The target is 2-iminobutanoate/2-iminopropanoate deaminase from the Terrabacteria group. Its site is a glutamate-rich surface formed by a helix, neighboring loops and both ends of the chain, and the binder is an antibody Fv, numbered sequentially along VH and VL. All structures here are modeled, and every statement about binding is a prediction drawn from them, not a measurement.

Target sequence: MKKLLKSSKAPKAIGPYSPAIEVEGFKKIIFLSGQIPLDPETGEMVGVDIKEQAKRVLLNIQALLEEINLSLENVVKNTVFLTNLQDFSDFNEVYKEFFKEIYPARTTIEVKGLPRGSLIEIESIAVEF

Starting design: VH: QVQLQESGPGLVAPSQSLSITCTVSGFELILYLINWVRQPPGKGLEWLGMIFGLGKTNYNSALKSRLSISKDNSKSQVFLKMNSLHTDDTARYYCARRLREGRDYWGQGTTLTVSS VL: DIVLTQSPASLSASVGETVTITCRASGNLNNFVAWYQQKQGKSPQLLVYYTSRLVDGVPSRFSGSGSGTQYSLKINSLQPDDFGSYYCQHYDNQLWTFGGGTKLEIK

Structure prediction before any mutation:
């Protein structure tokens, strides 16, 4: 199962992430390609701001997992790429709607650009138990 | 607070069709899996099927030919439909949401009686 | 399809006694077993998931155990509120299966 790993000798989480996630007793590991906010039917970019784009990205991740009877609860690691860290707070607001405790481990970084001019890309790792 | 509530016709004749609505509140339906379970009077629990946030469904194989589960995320509603009713379909019907935190939420159920 | 055989079907016990309910499966459940309590006229309530993990707020006198094809729920020092029906459940990525139930009645 997925377990929160923390230490009194390391910083506590200050957001919707776990300092580490320990995984044991699993059947499969699923590596998802980075998702950008493309509409699954039209293939076009969706959303004019970070909140709309983040929602579309997270729904795309959810759709891939549901294909194999998994959910966002199975995500153990997210790598988040933003083109502007000023969007971080608004991104977190949407992220908290999709993920609940125990949160995946998370890295968030600013990049110079993303495919199709996206504001956000998220790469996920999930585990089937 | 999370709530689920079932509503249905109460009494239906054999061979007709059933439609039960599960109305949810306190959470975004699109993010959660919903299950349907029934319980005949004085008997045990029987799983009917599930619907995922984006609409994928899995059904109890014994009932699959008669069942349809659908949802409207914008109305926070999940629908159970069953065709060709028998008196054996008399039961209390529940919708339920299961959380990863090891806590699930059930509606109070709605009773269907199939009788002529 | 997995079949769950729950035993006993009914059980009479006194307050303060310890009881054990068993659930046997037709195939390996890989510890994906839950236990529900249902009071008369009420919805089922989850007590235990993943064999032995107690839901928050469930008294520690409840415990789950098992592996493979055999699982059990133990209730130590029965209280008046513990009388009702109990169901084991196997859950996986595609379907749920319930055991036939155990009625726990006051002696």
């Amino acid at each position: 199962m997925k377990k929160l790993l923390k230490s009194s000798k390391a910083p506590k989480a200050i957001g919707p992430y776990s300092p580490a996630i320990e995984v044991e007793g699993f059947k499969k590991i699923i590596f998802l390609s980075g998702q950008i906010p493309l509409d699954p039917e039209t293939g076009e970019m969706v959303g004019v701001d970070i909140k709309e784009q983040a929602k579309r990205v997270l729904l795309n991740i959810q759709a891939l997992l549901e294909e194999i009877n998994l959910s966002l609860e199975n995500v153990v690691k997210n790598t988040v790429f933003l083109t502007n860290l000023q969007d971080f707070s608004d991104f977190n607001e949407v992220y908290k709607e999709f993920f609940k405790e125990i949160y995946p481990a998370r890295t968030t970084i600013e990049v110079k650009g993303l495919p199709r001019g996206s504001l956000i890309e998220i790469e996920s790792i999930a585990v089937e138990f | 607070q999370v709530q689920l509530q079932e509503s249905g016709p109460g009494l239906v004749a054999p061979s007709q069709s059933l439609s039960i609505t599960c109305t949810v509140s306190g959470f975004e339906l699109i993010l959660y899996l919903i299950n349907w379970v029934r319980q005949p009077p004085g008997k045990g629990l029987e799983w009917l099927g599930m619907i995922f946030g984006l609409g994928k469904t899995n059904y109890n194989s014994a009932l699959k030919s008669r069942l349809s589960i659908s949802k409207d995320n914008s109305k926070s509603q999940v629908f159970l439909k069953m065709n060709s009713l028998h008196t054996d379909d008399t039961a209390r019907y529940y919708c339920a949401r299961r959380l990863r935190e090891g806590r699930d939420y059930w509606g109070q159920g709605t009773t269907l009686t199939v009788s002529s | 399809d997995i079949v769950l055989t729950q035993s006993p079907a009914s059980l009479s016990a006194s307050v303060g006694e310890t009881v054990t309910i068993t659930c046997r499966a037709s195939g390996n459940l890989n510890n994906f077993v839950a236990w529900y309590q249902q009071k008369q006229g009420k919805s089922p309530q989850l007590l235990v998931y993943y064999t032995s993990r107690l839901v928050d707020g469930v008294p520690s006198r409840f415990s789950g155990s098992g592996s493979g094809t055999q699982y059990s729920l133990k209730i130590n020092s029965l209280q008046p509120d513990d009388f009702g029906s109990y169901y084991c459940q196997h859950y996986d990525n595609q379907l749920w299966t319930f055991g036939g139930g155990t009625k726990l009645e006051i002696k």

## Design 1

VH Y32T is computed to be strongly unfavorable. The tyrosine in CDR-H1 only grazes target K100, yet with threonine the complex cannot be modeled reliably. So faint a contact does not explain the loss; the ring may support the antibody's own loops.

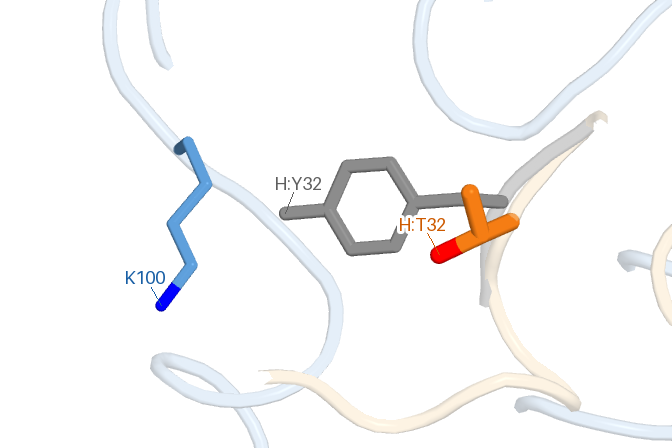
VH Y32T near target K100, with the old side chain gray, the new one orange and target residues blue. Dashes in these pictures mark polar contacts in a single prediction; the text follows the consensus of the predictions, so the two can differ.

## Design 2

With VH L54S, predicted binding is reduced. Leucine in CDR-H2 rests against target Q62 and A63, while its backbone hydrogen-bonds to E66. Serine keeps that bond and adds another to E66, but no longer reaches Q62. The extra bond apparently cannot replace leucine's nonpolar coverage of the helix.

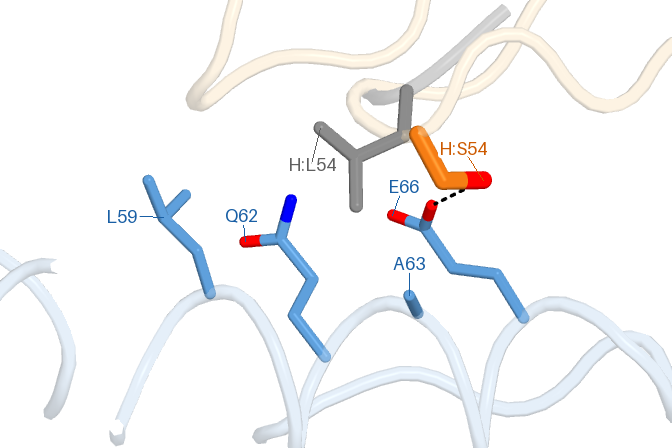
VH L54S with target L59, Q62, A63 and E66.

## Design 3

VH Y32E+L54V with VL F32Q scores below the starting design. Valine, like serine, keeps target A63 and E66 but loses Q62. Neither replacement for an aromatic ring holds a lasting contact, so VL position 32 gives up target F129. Any of these losses could contribute.

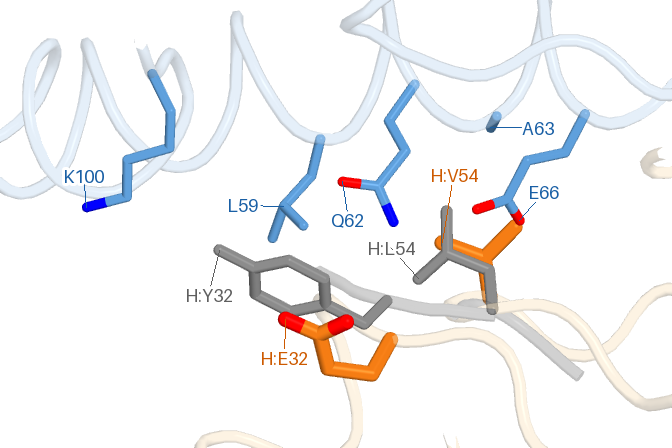
VH L54V+Y32E with target Q62, A63, E66 and K100.

## Design 4

Predicted affinity is higher with VH R100L. Arginine in CDR-H3 makes no salt bridge to target E73, and leucine preserves both the backbone hydrogen bond and the packing there. VH L99 now meets E73 too, and VH E101 meets target M1, suggesting that the loop settles more closely. This becomes the best design so far.

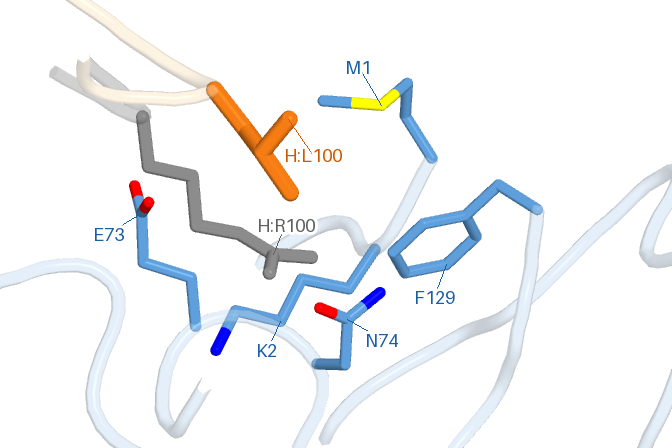
VH R100L with target M1, K2, E73, N74 and F129.

## Design 5

Computed binding goes down sharply for VH G55S+K56Y with VL Y50W, and no dependable complex emerges. Tyrosine cannot reproduce the lysine amine, which can account for the hydrogen bonds to target N69 and the backbone of E66 and E67. Losing a flexible glycine beside E66, or enlarging the ring against target M1, may also matter.

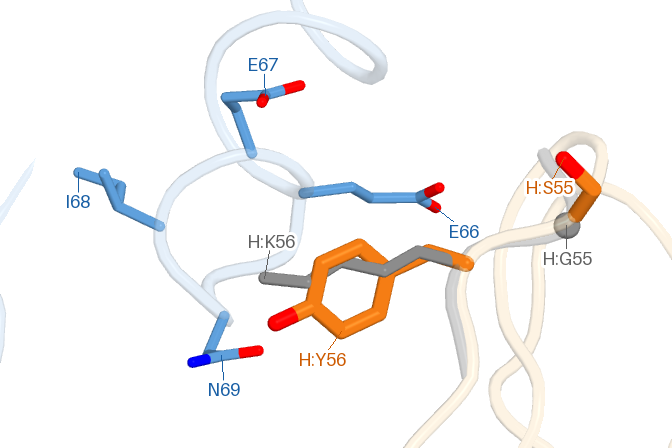
VH K56Y+G55S laid onto the earlier pose, with target E66, E67, I68 and N69.

## Design 6

VH L54P+E101Y with VL R53W scores far below the best design so far, and its placement is uncertain. Proline lacks the backbone NH that could bond to target E66, which is one plausible cause. The other changes replace residues touching target M1, and their effects cannot be separated here.

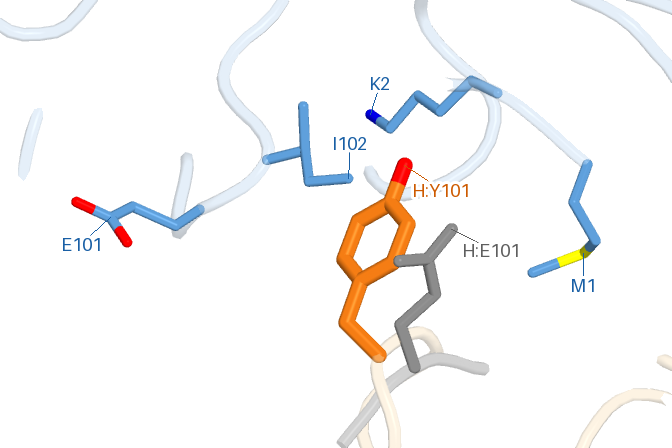
VH E101Y laid onto the earlier pose, with target M1, K2, E101 and I102.

## Design 7

For VH F52L+L100Y+E101V, predicted binding is greatly reduced. The changes remove the ring lying against target E66 and N69, add bulk at E73, and shorten the side chain at M1. Without a trustworthy model of the complex, none can be singled out.

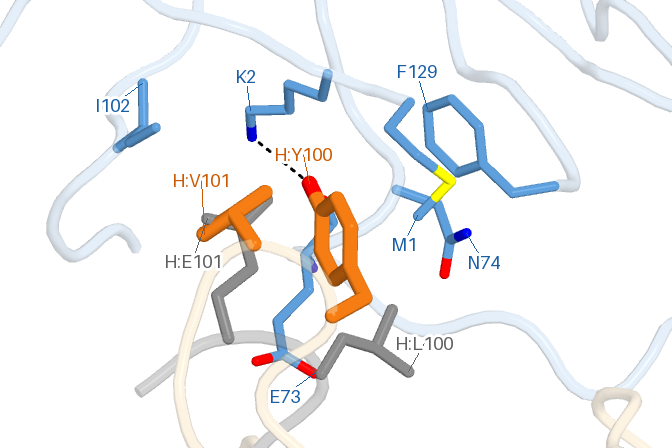
VH L100Y+E101V with target M1, K2, E73, I102 and F129.

## Design 8

VH E101Y alone is computed to be favorable. Glutamate lies against only target M1, whereas tyrosine spreads over K2, E73 and I102 and hydrogen-bonds to E73 through the backbone. A broad, uncharged ring seems to suit this mixed surface, even though VL contacts with target M1 and F129 fade.

The change joins VH R100L in the best design so far. The failure of design 6 therefore probably involves its other changes.

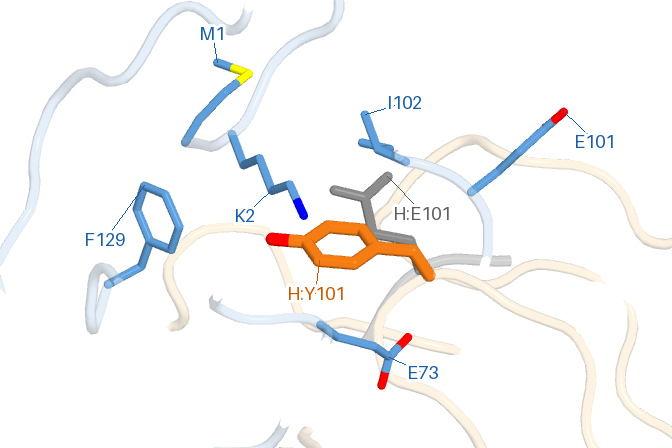
VH E101Y with target M1, K2, E73, I102 and F129.

## Design 9

VH L99D leaves predicted binding essentially unchanged. Leucine touches target E73 and K100; aspartate keeps only E73, bringing like charges together. VH Y101 trades its backbone bond to E73 for contact with target M1 and a bond to the K2 backbone, perhaps offsetting the repulsion. The change is not kept.

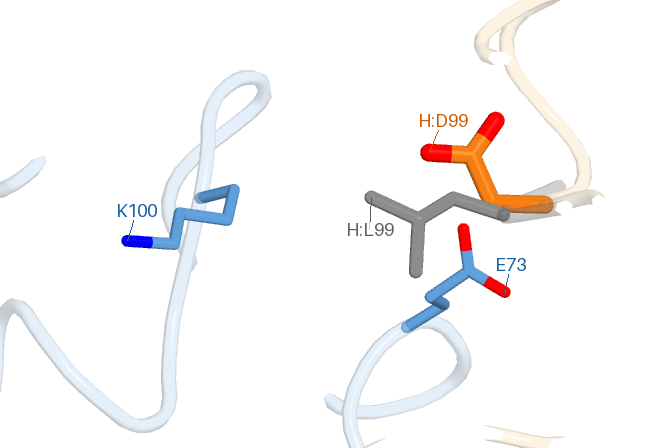
VH L99D with target E73 and K100.

## Design 10

Predicted affinity is much lower with VH L33I+L54K+Y101W. Isoleucine, like leucine, only brushes target S71. Lysine loses Q62 and A63 and brings its positive charge near target R56, while tryptophan shifts toward M1 and F129, abandoning E73 and I102. The latter two changes are the likelier causes.

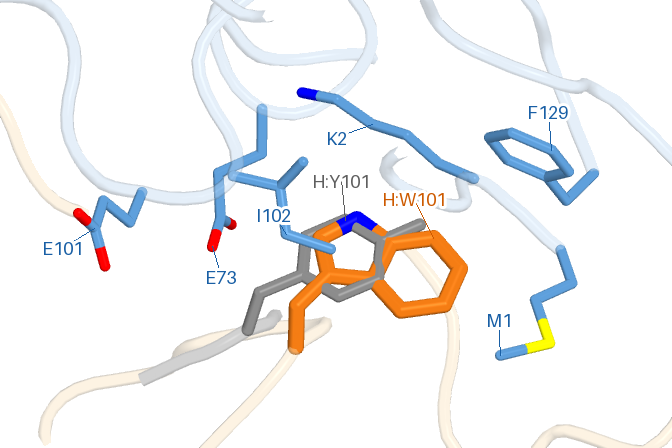
VH Y101W with target M1, K2, E73, I102 and F129.

## Design 11

VH F52Y+L54F with VL Y50R scores about level with the best design so far and is not kept. Tyrosine retains the ring contacts and hydrogen-bonds to target N69, while VH N58 loses its bond there. Phenylalanine covers target Q62 and A63 and extends to L59, and arginine settles against M1. Together they appear tolerated, although gains and losses could be cancelling.

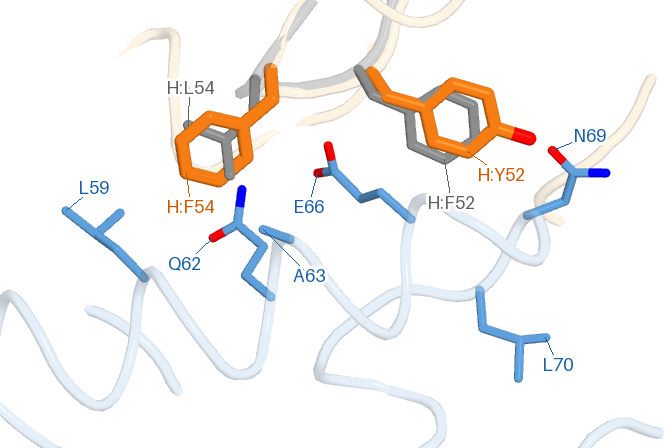
VH L54F+F52Y with target L59, Q62, A63, E66 and N69.

## Design 12

With VH F52Q, computed binding goes down. Glutamine stays against target E66 but exchanges packing at N69 for a hydrogen bond. Tyrosine offers both, so the flat ring appears more valuable here than the polar link.

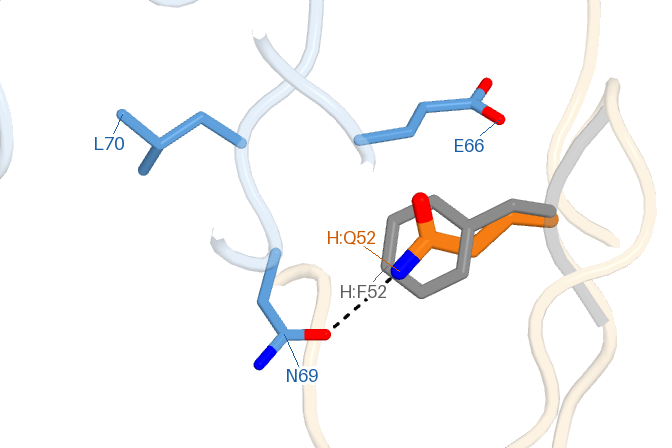
VH F52Q with target E66, N69 and L70.

## Design 13

VH E28Y+F52K with VL R53D is computed to be strongly unfavorable. Tyrosine removes a like-charge pairing with target E97, and aspartate loses a marginal contact with I102. The new lysine bonds to target N69 and the E66 backbone, while VH K56 gives up its hydrogen-bond network for a salt bridge with E67. That rearrangement and the missing ring may outweigh any electrostatic gain.

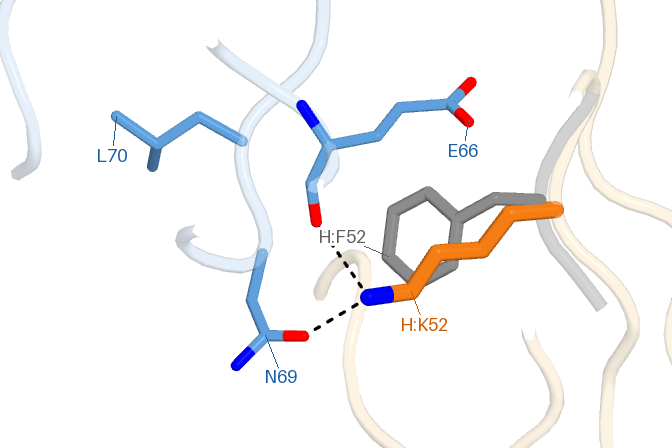
VH F52K with target E66, N69 and L70.

## Design 14

Predicted affinity is lower with VH L33R. Leucine scarcely reaches target S71, whereas arginine forms a salt bridge with E73. However, VH Y101 stops resting against E73, so the new ion pair may come at the expense of CDR-H3's fit.

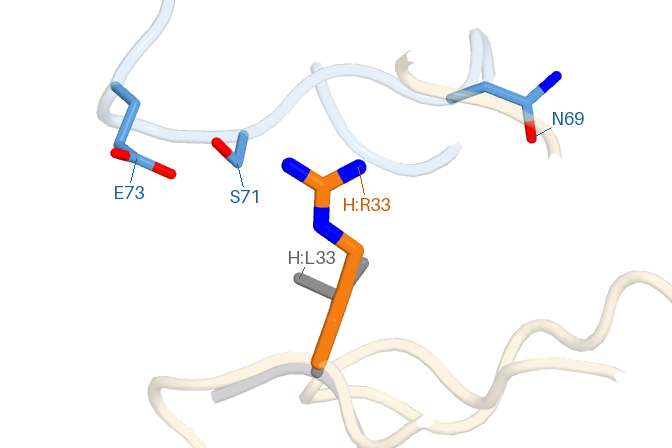
VH L33R with target N69, S71 and E73.

## Design 15

Predicted binding is improved by VH L33R+N58H+L99D, and all three changes are carried forward. Arginine now hydrogen-bonds to the backbone of target N69 instead of pairing with E73, and histidine preserves the bond asparagine made to N69. Aspartate still sits near the like charge of E73. VH L100 gains target F129, while VH Y101 leaves E73 and gains M1.

Alone, L33R is unfavorable and L99D neutral in the predictions, and N58H is never tried alone. The gain could come from histidine or from cooperation, perhaps with aspartate redirecting the arginine.

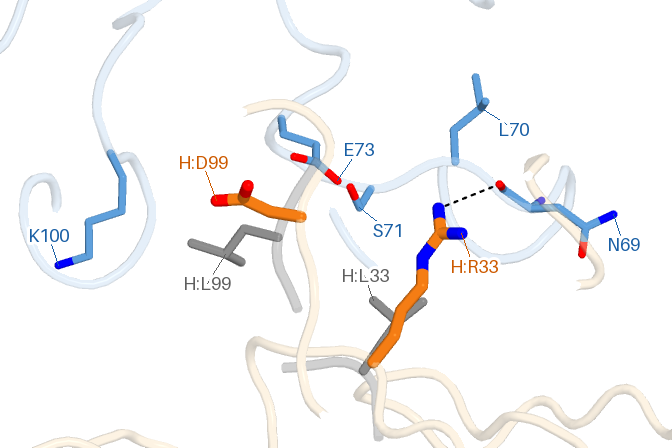
VH L99D+L33R with target N69, L70, S71, E73 and K100.

## Design 16

VH L31R+F52Y+L100E scores far below the best design so far and yields no reliable complex. Charged residues replace the leucines lying against target F98 and F129, and the glutamate would also neighbor E73. Since F52Y appears tolerated in design 11, those two changes are the stronger suspects.

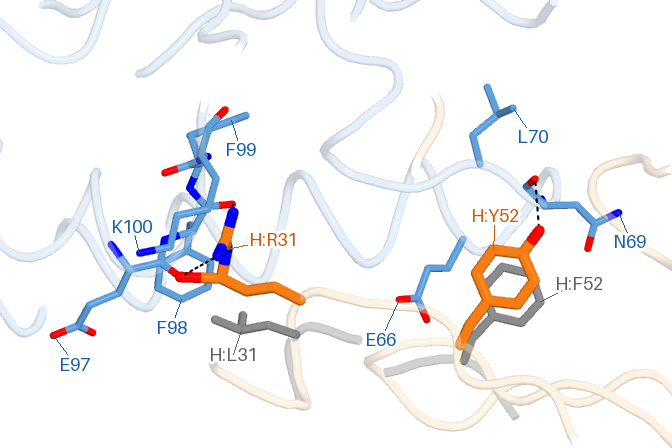
VH L31R+F52Y with target E66, N69, E97, F98 and K100.

## The resulting interface

The best design overall is design 15, carrying VH L33R+N58H+L99D+R100L+E101Y with VL unchanged. It scores far above the starting design, and its interface is predicted with confidence.

Final design: VH: QVQLQESGPGLVAPSQSLSITCTVSGFELILYRINWVRQPPGKGLEWLGMIFGLGKTHYNSALKSRLSISKDNSKSQVFLKMNSLHTDDTARYYCARRDLYGRDYWGQGTTLTVSS VL: DIVLTQSPASLSASVGETVTITCRASGNLNNFVAWYQQKQGKSPQLLVYYTSRLVDGVPSRFSGSGSGTQYSLKINSLQPDDFGSYYCQHYDNQLWTFGGGTKLEIK

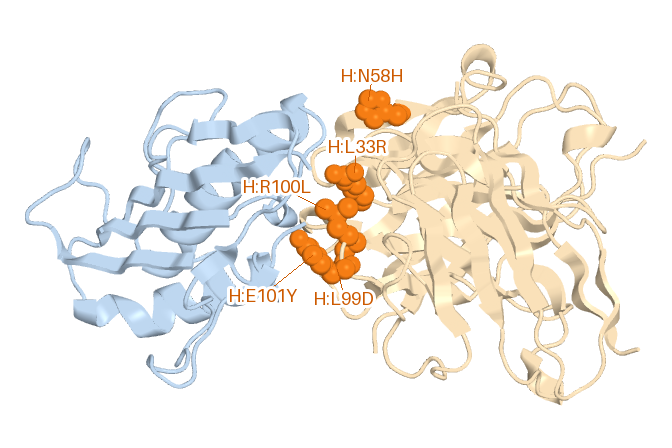
The whole final complex, with the target pale blue, the binder pale orange and side chains that differ from the start as orange spheres.

## What the target asks of a binder

Along the target helix, the predictions favor nonpolar coverage: VH I30 against L59, a leucine-sized or larger hydrophobe at VH 54 over Q62 and A63, and an aromatic ring at VH 52 against E66 and N69. Hydrogen bonds secure the helix end, coming from the CDR-H2 backbone, VH K56 and, in the final combination, VH R33 and H58.

On the adjoining surface, they favor leucine at VH 100 against target E73 and F129, and tyrosine at VH 101 across M1, K2 and I102. VH L31 covers target F98, while VL F32, Y50 and R53 meet the target's chain ends.

The predictions argue against threonine at VH 32, serine at VH 54 and glutamine at VH 52. Less certainly, because these changes come in groups, they discourage replacing VH K56, placing proline or lysine at VH 54, or introducing charge at VH 31 and 100. Although the site is acidic, an added salt bridge or hydrogen bond does not improve computed binding in these designs when it displaces existing packing.